Target, the mosquito (Culicidae) protein MIS12 homolog: MSAEEVEYQLQHFSFCAEDMIVENREMVKHLIQLSLLEFTDEYVKCHKIADEPAMALRAQCYVTANTMFSECTAKLDQLDKLFRTTLHIPANVLLPSDLLHKKKYTAEQVTALEDKVAELDKQFRRDGIFLAMLQDEIEVHDRLADCIGSEQKLMELAEQYRREDIVPEEDVALVDDLAEVMQDVLRS

Starting design, a 63-residue minibinder: MEEVVETVDDIFEAILDYFASRSDDDDVPIFRPILEEAKEIFIEQIEKYFRAFHRRRRRRNRR

Modelled complex:
């Protein structure tokens, strides 16, 4: 069993390059996400956006990041080709014992992989936190649905104010402007 | 390595072009340095991998 597994893994001696290719794609995707989130945080600060619309904008960053990542696929294929060409070890240079040594990573390579895994794990945990925030937003939305009667009462009060007093227009335009900017980034 | 860096530059330029085509001109100067930092992080990780790979090749080939 184990001897067959070792022989099978040796026949896949390009797997180190394939591992890096997968990690490169995931890293680019996560870097796009982090860049959009950082931009959104600066945008929220500059325009003093309320917490609820800000959470919605952050949720849209993940959708936008997926679209941007999709636009990069052809160039990522070019990067994959470069990695396969550069990291490929020609068979005429390798001895059979050298192929077996590829399974033994140096302490430096192990440390670098552990640091990389830790960094990716932080990014996945950040995604998990964001998903939890979305779930909390759904729960708030459900509570707002329970308050439909309260909204009707508020609308009735607003109509009473219009009849007795002049009610100032509420400025919803800033929120609509921000949503329109994010939708423009998403829609194309 | 130089070809890899050029390809990475092209990837992040495409991301910036996509952002710039769908956003206000005032937003691009804010996003650009953020994206540049992300690109530098990616390039540094690639350089670490290539240095580790080249160290293994030098040990095998000897002087």
């Amino acid at each position: 069993m184990s001897a067959e597994e070792v022989e099978y893994q040796l026949q896949h001696f390009s797997f180190c390059a394939e591992d890096m290719i997968v990690e490169n794609r995931e890293m680019v995707k996560h870097l796009i996400q982090l860049s959009l989130l950082e931009f959104t945080d600066e945008y929220v600060k500059c325009h003093k956006i309320a917490d609820e619309p800000a959470m919605a904008l952050r949720a849209q960053c993940y959708v936008t990041a997926n679209t941007m990542f999709s636009e990069c696929t052809a160039k990522l294929d070019q990067l994959d080709k470069l990695f396969r060409t550069t990291l490929h070890i020609p068979a005429n240079v390798l001895l059979p014992s050298d192929l077996l040594h590829k399974k033994k990573y140096t302490a430096e390579q192990v440390t670098a992989l552990e640091d990389k895994v830790a960094e990716l794990d932080k990014q996945f945990r950040r995604d998990g936190i964001f998903l939890a925030m979305l779930q909390d937003e759904i729960e708030v939305h459900d509570r707002l649905a329970d308050c439909i009667g309260s909204e009707q009462k508020l609308m009735e009060l607003a109509e009473q104010y219009r009849r007795e007093d002049i009610v100032p227009e509420e400025d919803v335009a800033l929120v609509d402007d921000l949503a329109e900017v994010m939708q423009d980034v998403l829609r194309s | 390595m130089e070809e890899v860096v050029e390809t990475v530059d092209d990837i992040f330029e495409a991301i910036l072009d996509y952002f710039a085509s769908r956003s206000d001109d005032d937003d691009v100067p804010i996003f650009r340095p953020i994206l540049e930092e992300a690109k530098e992080i990616f390039i540094e990780q690639i350089e670490k991998y290539f240095r580790a790979f080249h160290r293994r090749r030098r040990r095998r080939n000897r002087r």

The site lay mainly along the target's helices, where Leu31, Leu36, Phe39, Met68, Leu79 and Phe83 formed a hydrophobic surface bordered by polar residues. The binder laid two helices against it. All structures and binding changes here were computational predictions, not observations. Each step altered the incumbent, the best design so far, and substitutions always refer to the binder.

Step 1 changed isoleucine 11 to phenylalanine, phenylalanine 31 to glutamine, leucine 35 to histidine and tyrosine 49 to glutamate. On the target, Ile11 had contacted Cys72, Lys75, Leu76 and Leu79; Phe31, Ser35, Leu36 and Phe39; and Tyr49, Met20. The binder's Leu35 had only grazed it. The predicted effect on binding was strongly detrimental, and no reliable pose emerged. Crowding one hydrophobic contact while making another polar may have been responsible.

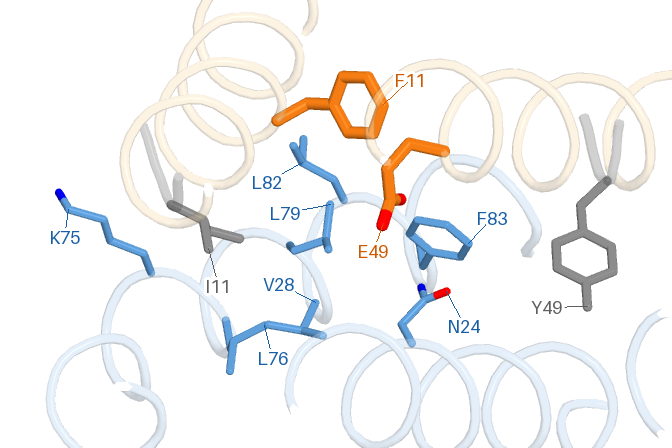
Isoleucine 11 to phenylalanine and tyrosine 49 to glutamate, overlaid near target Leu79 and Asn24, with old side chains gray, new ones orange and target residues blue. Throughout, dashed lines are the polar contacts of just the one model drawn; only those that persist from model to model count as bonds in the text.

Step 2 took glutamate 3 to leucine, isoleucine 34 to valine and phenylalanine 42 to tyrosine. Glu3 had touched target Leu82, Ile34 target Ser35, Glu38 and Phe39, and Phe42 target Asn24, Met27, Val28, Leu31 and Leu79. With these substitutions, predicted binding appeared greatly diminished. Tyr42 added a hydrogen bond to target Asn24, but Val34 lost target Phe39. Burying a hydroxyl can cost more than its bond repays, which may have compounded the lost packing.

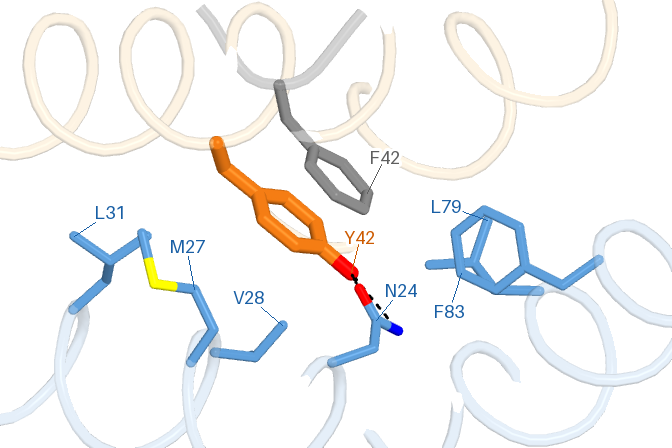
Phenylalanine 42 to tyrosine, among target Asn24, Met27 and Leu31.

Step 3 combined isoleucine 11 to arginine, tyrosine 18 to phenylalanine and arginine 55 to leucine. Ile11 had sat by target Leu76, and Arg55 had no lasting contact. Tyr18 had met target Thr67, Met68, Glu71 and Ser188 and hydrogen-bonded to the target's Val185 backbone. Against the incumbent, the variant was predicted to lose heavily. Its placement was uncertain, plausibly because a charge entered hydrophobic surroundings and a hydrogen-bonding group disappeared.

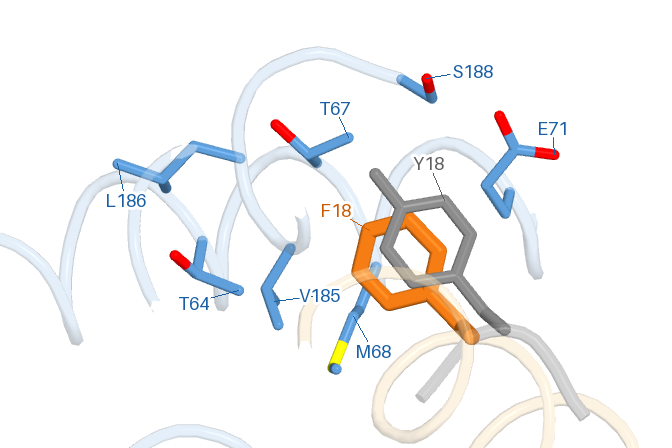
Tyrosine 18 to phenylalanine, overlaid near target Met68 and Val185.

Step 4 changed valine 8 to leucine, phenylalanine 31 to lysine and phenylalanine 42 to arginine. Val8 had brushed target Leu79, while the phenylalanines had covered the patches around target Phe39 and Leu31. The variant showed a large loss of predicted affinity and could not be docked with confidence. Charged groups shed water reluctantly, so they probably made poor replacements for the rings.

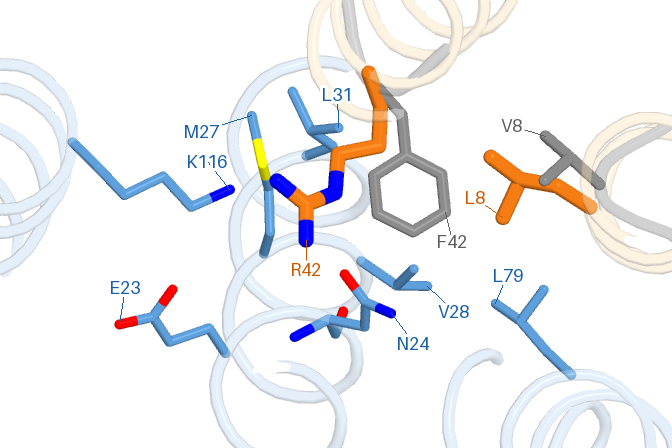
Phenylalanine 42 to arginine and valine 8 to leucine, overlaid near target Leu31 and Leu79.

Step 5 introduced isoleucine 11 to leucine, aspartate 27 to valine and isoleucine 34 to asparagine. Ile11 had reached target Leu79, and the other two target Phe39. The computed effect was sharply unfavorable. The pose moved: Leu11 traded target Leu79 for Val28, Val27 added target Tyr43, and Asn34 left target Phe39. Side-chain shape, as well as hydrophobicity, may have mattered.

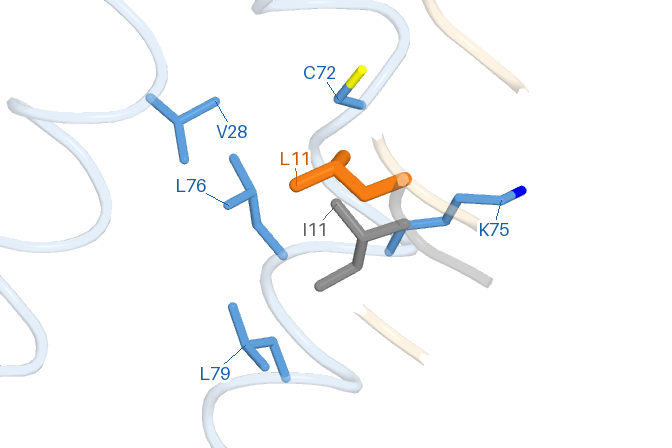
Isoleucine 11 to leucine, among target Val28, Leu76 and Leu79.

Step 6 changed phenylalanine 31 to tyrosine, isoleucine 46 to valine, phenylalanine 53 to leucine and arginine 56 to phenylalanine. On the target, Phe31 had met Leu36 and Phe39, Ile46 had met Phe83, and Phe53 Leu87 and Ile89; Arg56 had skimmed Tyr105 and Gln109. Modelled binding appeared much weaker, with no dependable pose. A buried hydroxyl and smaller hydrophobic side chains were possible causes.

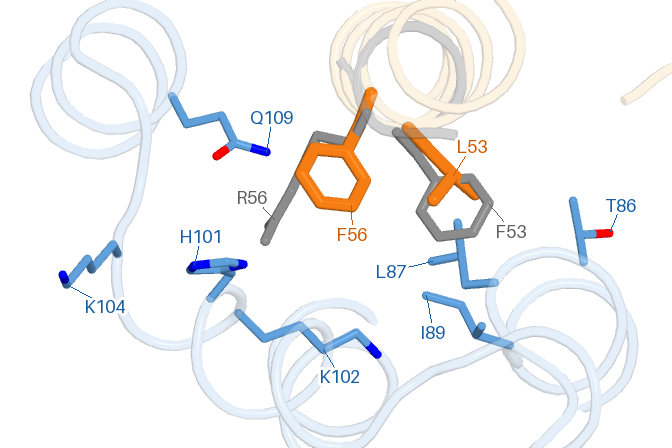
Arginine 56 to phenylalanine and phenylalanine 53 to leucine, overlaid near target Leu87, Ile89 and Gln109.

Step 7 took valine 4 to serine, tyrosine 49 to lysine, phenylalanine 53 to histidine and arginine 56 to tyrosine. The first three had touched target Leu82, Met20 and Leu87 respectively, and Arg56 very little. The variant was predicted to win on binding and became the incumbent, carrying all four forward. In a shifted pose, Lys49 packed against target Met20 and Phe83, formed a salt bridge with target Glu23 and hydrogen-bonded to target Asn24. Tyr56 reached target Phe15 and Ile89, His53 kept target Leu87, and Ser4 made only slight contact. Lysine's greasy stem and charged tip plausibly suited this mixed surface, although no substitution was tested alone.

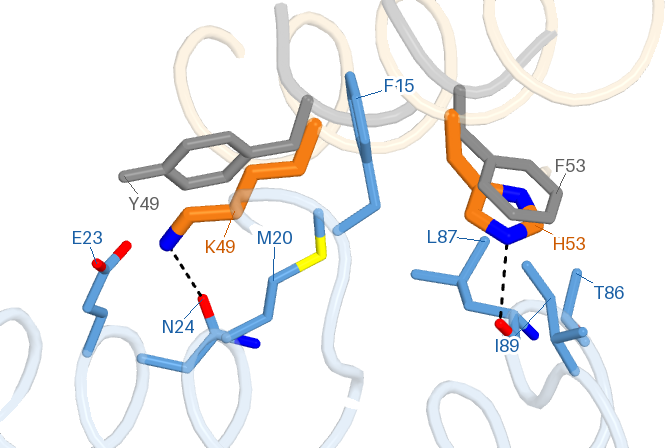
Tyrosine 49 to lysine and phenylalanine 53 to histidine, near target Glu23, Asn24 and Leu87.

Step 8 combined glutamate 3 to aspartate, phenylalanine 19 to isoleucine and arginine 57 to glutamate. Glu3 had touched target Leu82, Phe19 had spanned target Leu36, Phe39 and Met68, and Arg57 had grazed target Thr86. Predicted affinity fell steeply. The binder shifted and Ile19 retained only target Met68, suggesting it was too short to span the patch.

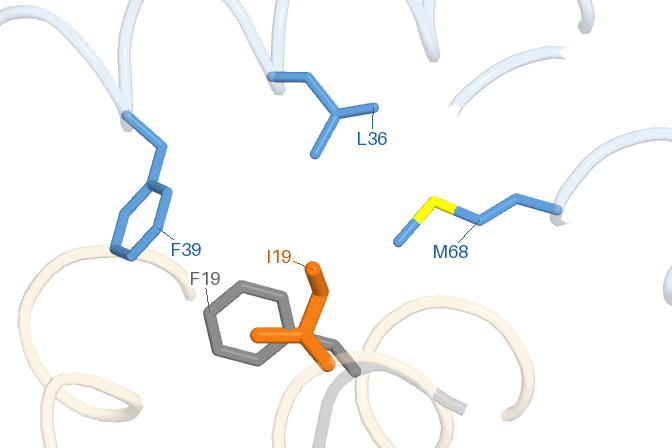
Phenylalanine 19 to isoleucine, beside target Leu36, Phe39 and Met68.

Step 9 changed serine 4 to glutamine, phenylalanine 50 to tyrosine and arginine 63 to histidine. Ser4 had brushed target Leu79 and Leu82, Phe50 had lain against target Phe83, Thr86 and Leu87, and Arg63 had no steady partner. The predicted effect was favorable, and all three passed into the new incumbent. Gln4 packed against both leucines, Tyr50 added a hydrogen bond to target Thr86, and the binder's Ile46 gained target Leu79. His63 stayed free. The added contacts may have helped jointly.

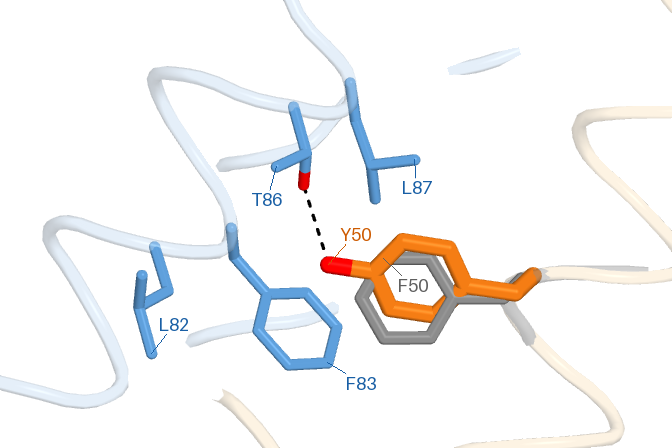
Phenylalanine 50 to tyrosine, overlaid beside target Phe83, Thr86 and Leu87.

Step 10 introduced alanine 14 to tyrosine, tyrosine 18 to valine, phenylalanine 19 to tryptophan and phenylalanine 42 to leucine. These positions had contacted target Lys75, Met68, Phe39 and Leu31 respectively. Computed binding appeared severely diminished, and no convincing pose was found. Resizing so many packed side chains probably spoiled the fit.

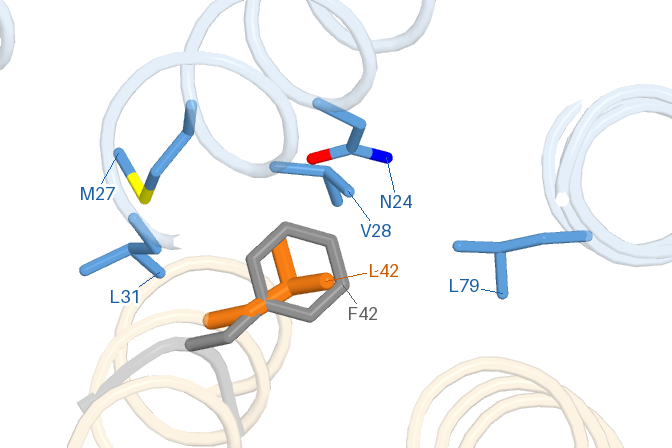
Phenylalanine 42 to leucine, overlaid near target Met27, Val28 and Leu31.

Step 11 took glutamine 4 to serine, phenylalanine 42 to methionine and histidine 53 to tyrosine. Gln4 and Phe42 had shared target Leu79, and His53 had touched target Leu87. The variant was predicted roughly to tie, so the incumbent stayed. Met42 lost target Leu79 but kept the ring's other partners, perhaps by being flexible and nonpolar. Ser4 loosened, while Tyr53 hydrogen-bonded to the target's His88 backbone, so gains and losses may have cancelled.

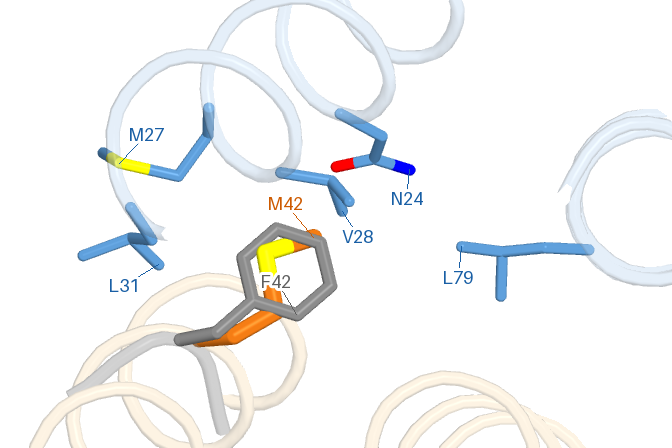
Phenylalanine 42 to methionine, among target Met27, Leu31 and Leu79.

Step 12 changed glutamate 3 to tryptophan, aspartate 10 to glutamine, aspartate 27 to tyrosine and arginine 60 to tyrosine. The acids had touched target Leu82, Lys75 and Phe39 respectively, and Arg60 had formed a salt bridge with target Asp98. The variant showed a large loss of modelled affinity. Trp3 and Tyr27 gained contacts, and Tyr60 exchanged the bridge for target Leu95. However, the pose shifted and the binder's Gln4, Ile46 and Tyr50 each lost packing, so the new bulk may have displaced useful contacts.

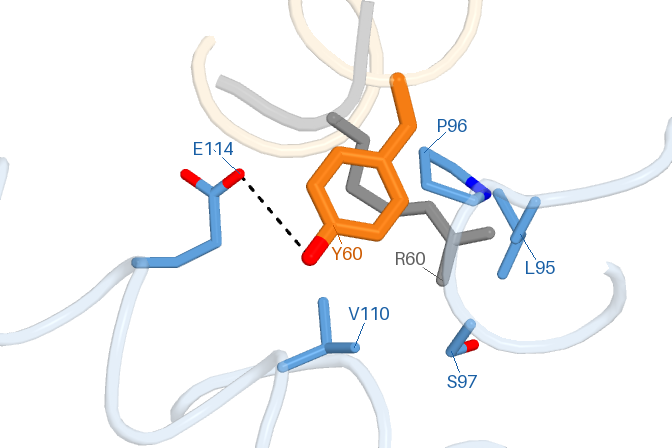
Arginine 60 to tyrosine, overlaid near target Leu95 and Pro96.

Step 13 combined glutamate 3 to leucine, isoleucine 11 to valine, tyrosine 18 to lysine and arginine 60 to glutamine. Their target partners had included Leu82, Leu76, Met68 and Asp98 respectively. The predicted effect was very detrimental, leaving the binding mode unresolved. Thinner packing at positions 11 and 18 may have contributed.

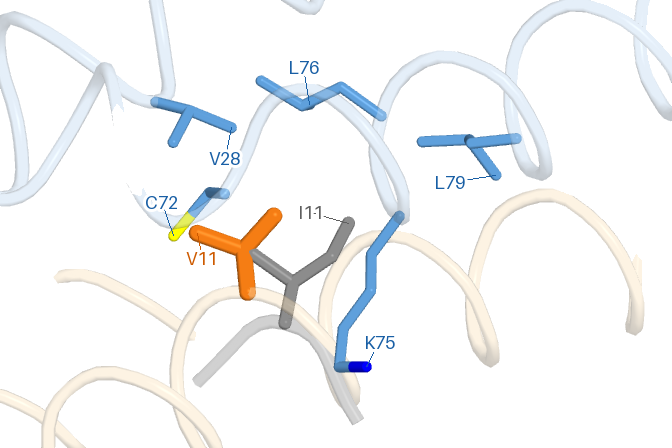
Isoleucine 11 to valine, overlaid near target Cys72, Lys75 and Leu76.

Step 14 introduced glutamine 4 to lysine, aspartate 10 to tyrosine, aspartate 27 to glutamine and alanine 38 to phenylalanine. These had rested against target Leu82, Lys75, Phe39 and Leu31 respectively. Binding appeared far weaker in the prediction, which settled on no pose. An alanine already touching the target leaves little room, so Phe38 may have clashed.

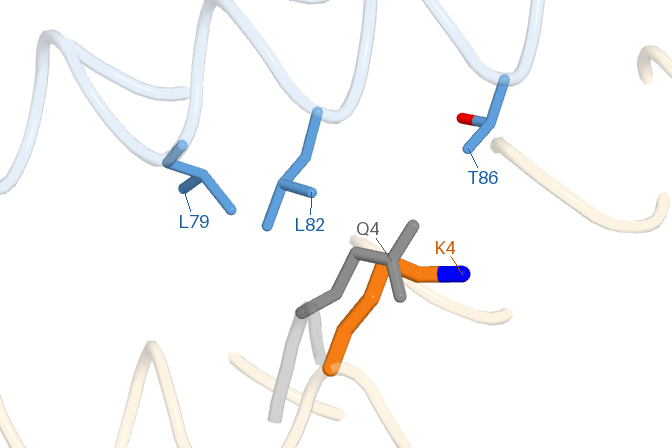
Glutamine 4 to lysine, overlaid near target Leu79, Leu82 and Thr86.

Step 15 changed aspartate 10 to isoleucine, isoleucine 41 to leucine and alanine 52 to isoleucine. Asp10 had touched target Lys75, and the others had grazed target Leu31 and Phe15 respectively. The variant was predicted to lose to the incumbent. Ile10 kept target Lys75, Leu41 met target Met27, and Ile52 found no stable partner. Removing an acid beside the lysine may have hurt, but the contacts gave no clear explanation.

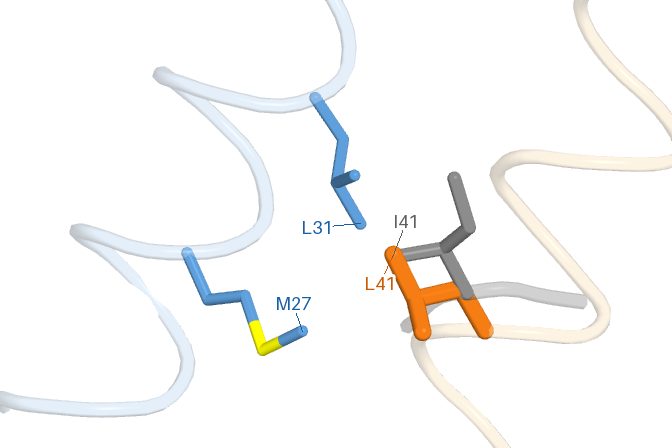
Isoleucine 41 to leucine, beside target Met27 and Leu31.

Step 16 took glutamine 4 to glutamate, tyrosine 18 to glutamate, phenylalanine 31 to asparagine and lysine 49 to glycine. Their target partners had included Leu79, Met68, Phe39 and Glu23 respectively. Predicted affinity dropped drastically, with no trustworthy pose. Aromatic packing and a salt bridge were removed together, and glycine may also have loosened the helix.

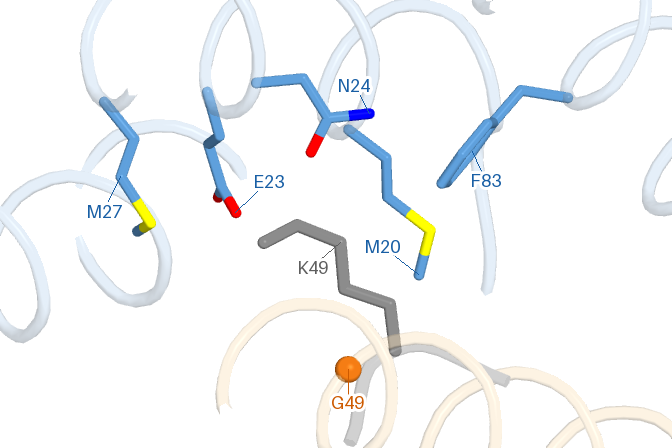
Lysine 49 to glycine, overlaid near target Met20, Glu23 and Phe83.

Step 17 combined tyrosine 50 to phenylalanine, histidine 53 to tyrosine and arginine 60 to histidine. Tyr50 had hydrogen-bonded to target Thr86, His53 had touched target Leu87, and Arg60 had paired with target Asp98. The computed effect was about neutral, and the incumbent remained. The pose shifted, with Tyr53 bonding to the target's His88 backbone and His60 meeting target Phe13. Both the Thr86 bond and the Asp98 bridge disappeared, suggesting that they were replaceable.

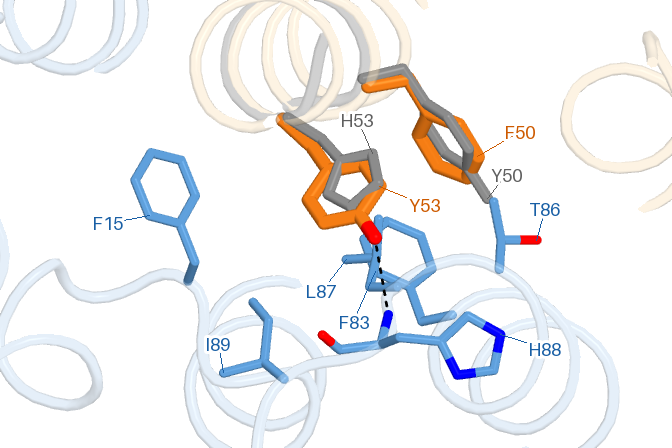
Histidine 53 to tyrosine and tyrosine 50 to phenylalanine, overlaid near target Thr86, Leu87 and His88.

Step 18 changed glutamate 3 to leucine, aspartate 10 to tyrosine and glutamine 45 to proline. These had touched target Leu82, Lys75 and Met27 respectively. Predicted binding appeared greatly diminished, and the pose was undetermined. Proline lacks the backbone hydrogen a helix needs, making Pro45 one plausible cause.

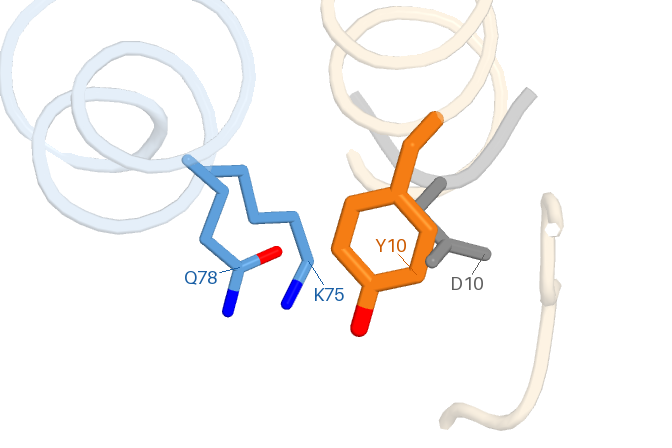
Aspartate 10 to tyrosine, overlaid near target Lys75 and Gln78.

The best design was the incumbent from step 9, which had a confidently modelled interface and was predicted to bind better than the start. Overall, it carried valine 4 to glutamine, tyrosine 49 to lysine, phenylalanine 50 to tyrosine, phenylalanine 53 to histidine, arginine 56 to tyrosine and arginine 63 to histidine.

Final sequence: MEEQVETVDDIFEAILDYFASRSDDDDVPIFRPILEEAKEIFIEQIEKKYRAHHRYRRRRNRH

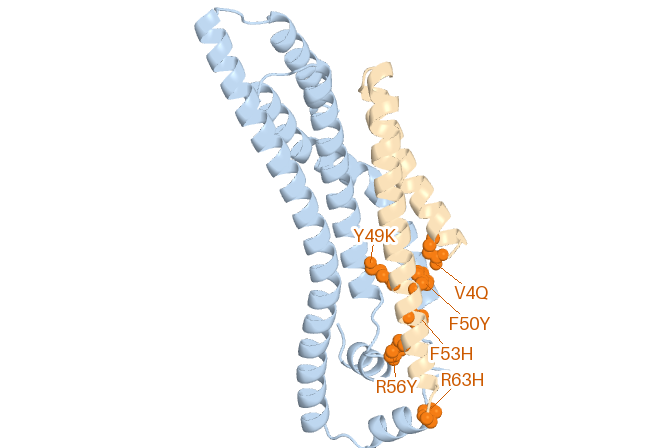
The final complex, with the target pale blue, the binder pale orange and side chains differing from the start as orange spheres.

Because substitutions came in groups, preferences at single positions remained inferences. The predictions favored keeping the binder's hydrophobic center: Ile11 by target Leu76, Tyr18 by target Met68, and Phe19, Phe31 and Ile34 around target Phe39. Position 42, against target Leu31, suited phenylalanine and tolerated methionine in one combination. At the edges, they favored lysine at 49 beside target Glu23, an aromatic ring at 50 against target Phe83, histidine or tyrosine at 53 by target Leu87, and tyrosine at 56 by target Phe15.

They disfavored variants that put charged or polar groups into the center, enlarged the closely placed Ala14 or Ala38, or set proline within a helix. Every variant replacing the binder's Glu3, Asp10 or Asp27 also fared worse. The predicted gains came from adjusting the rim while leaving the central side chains intact.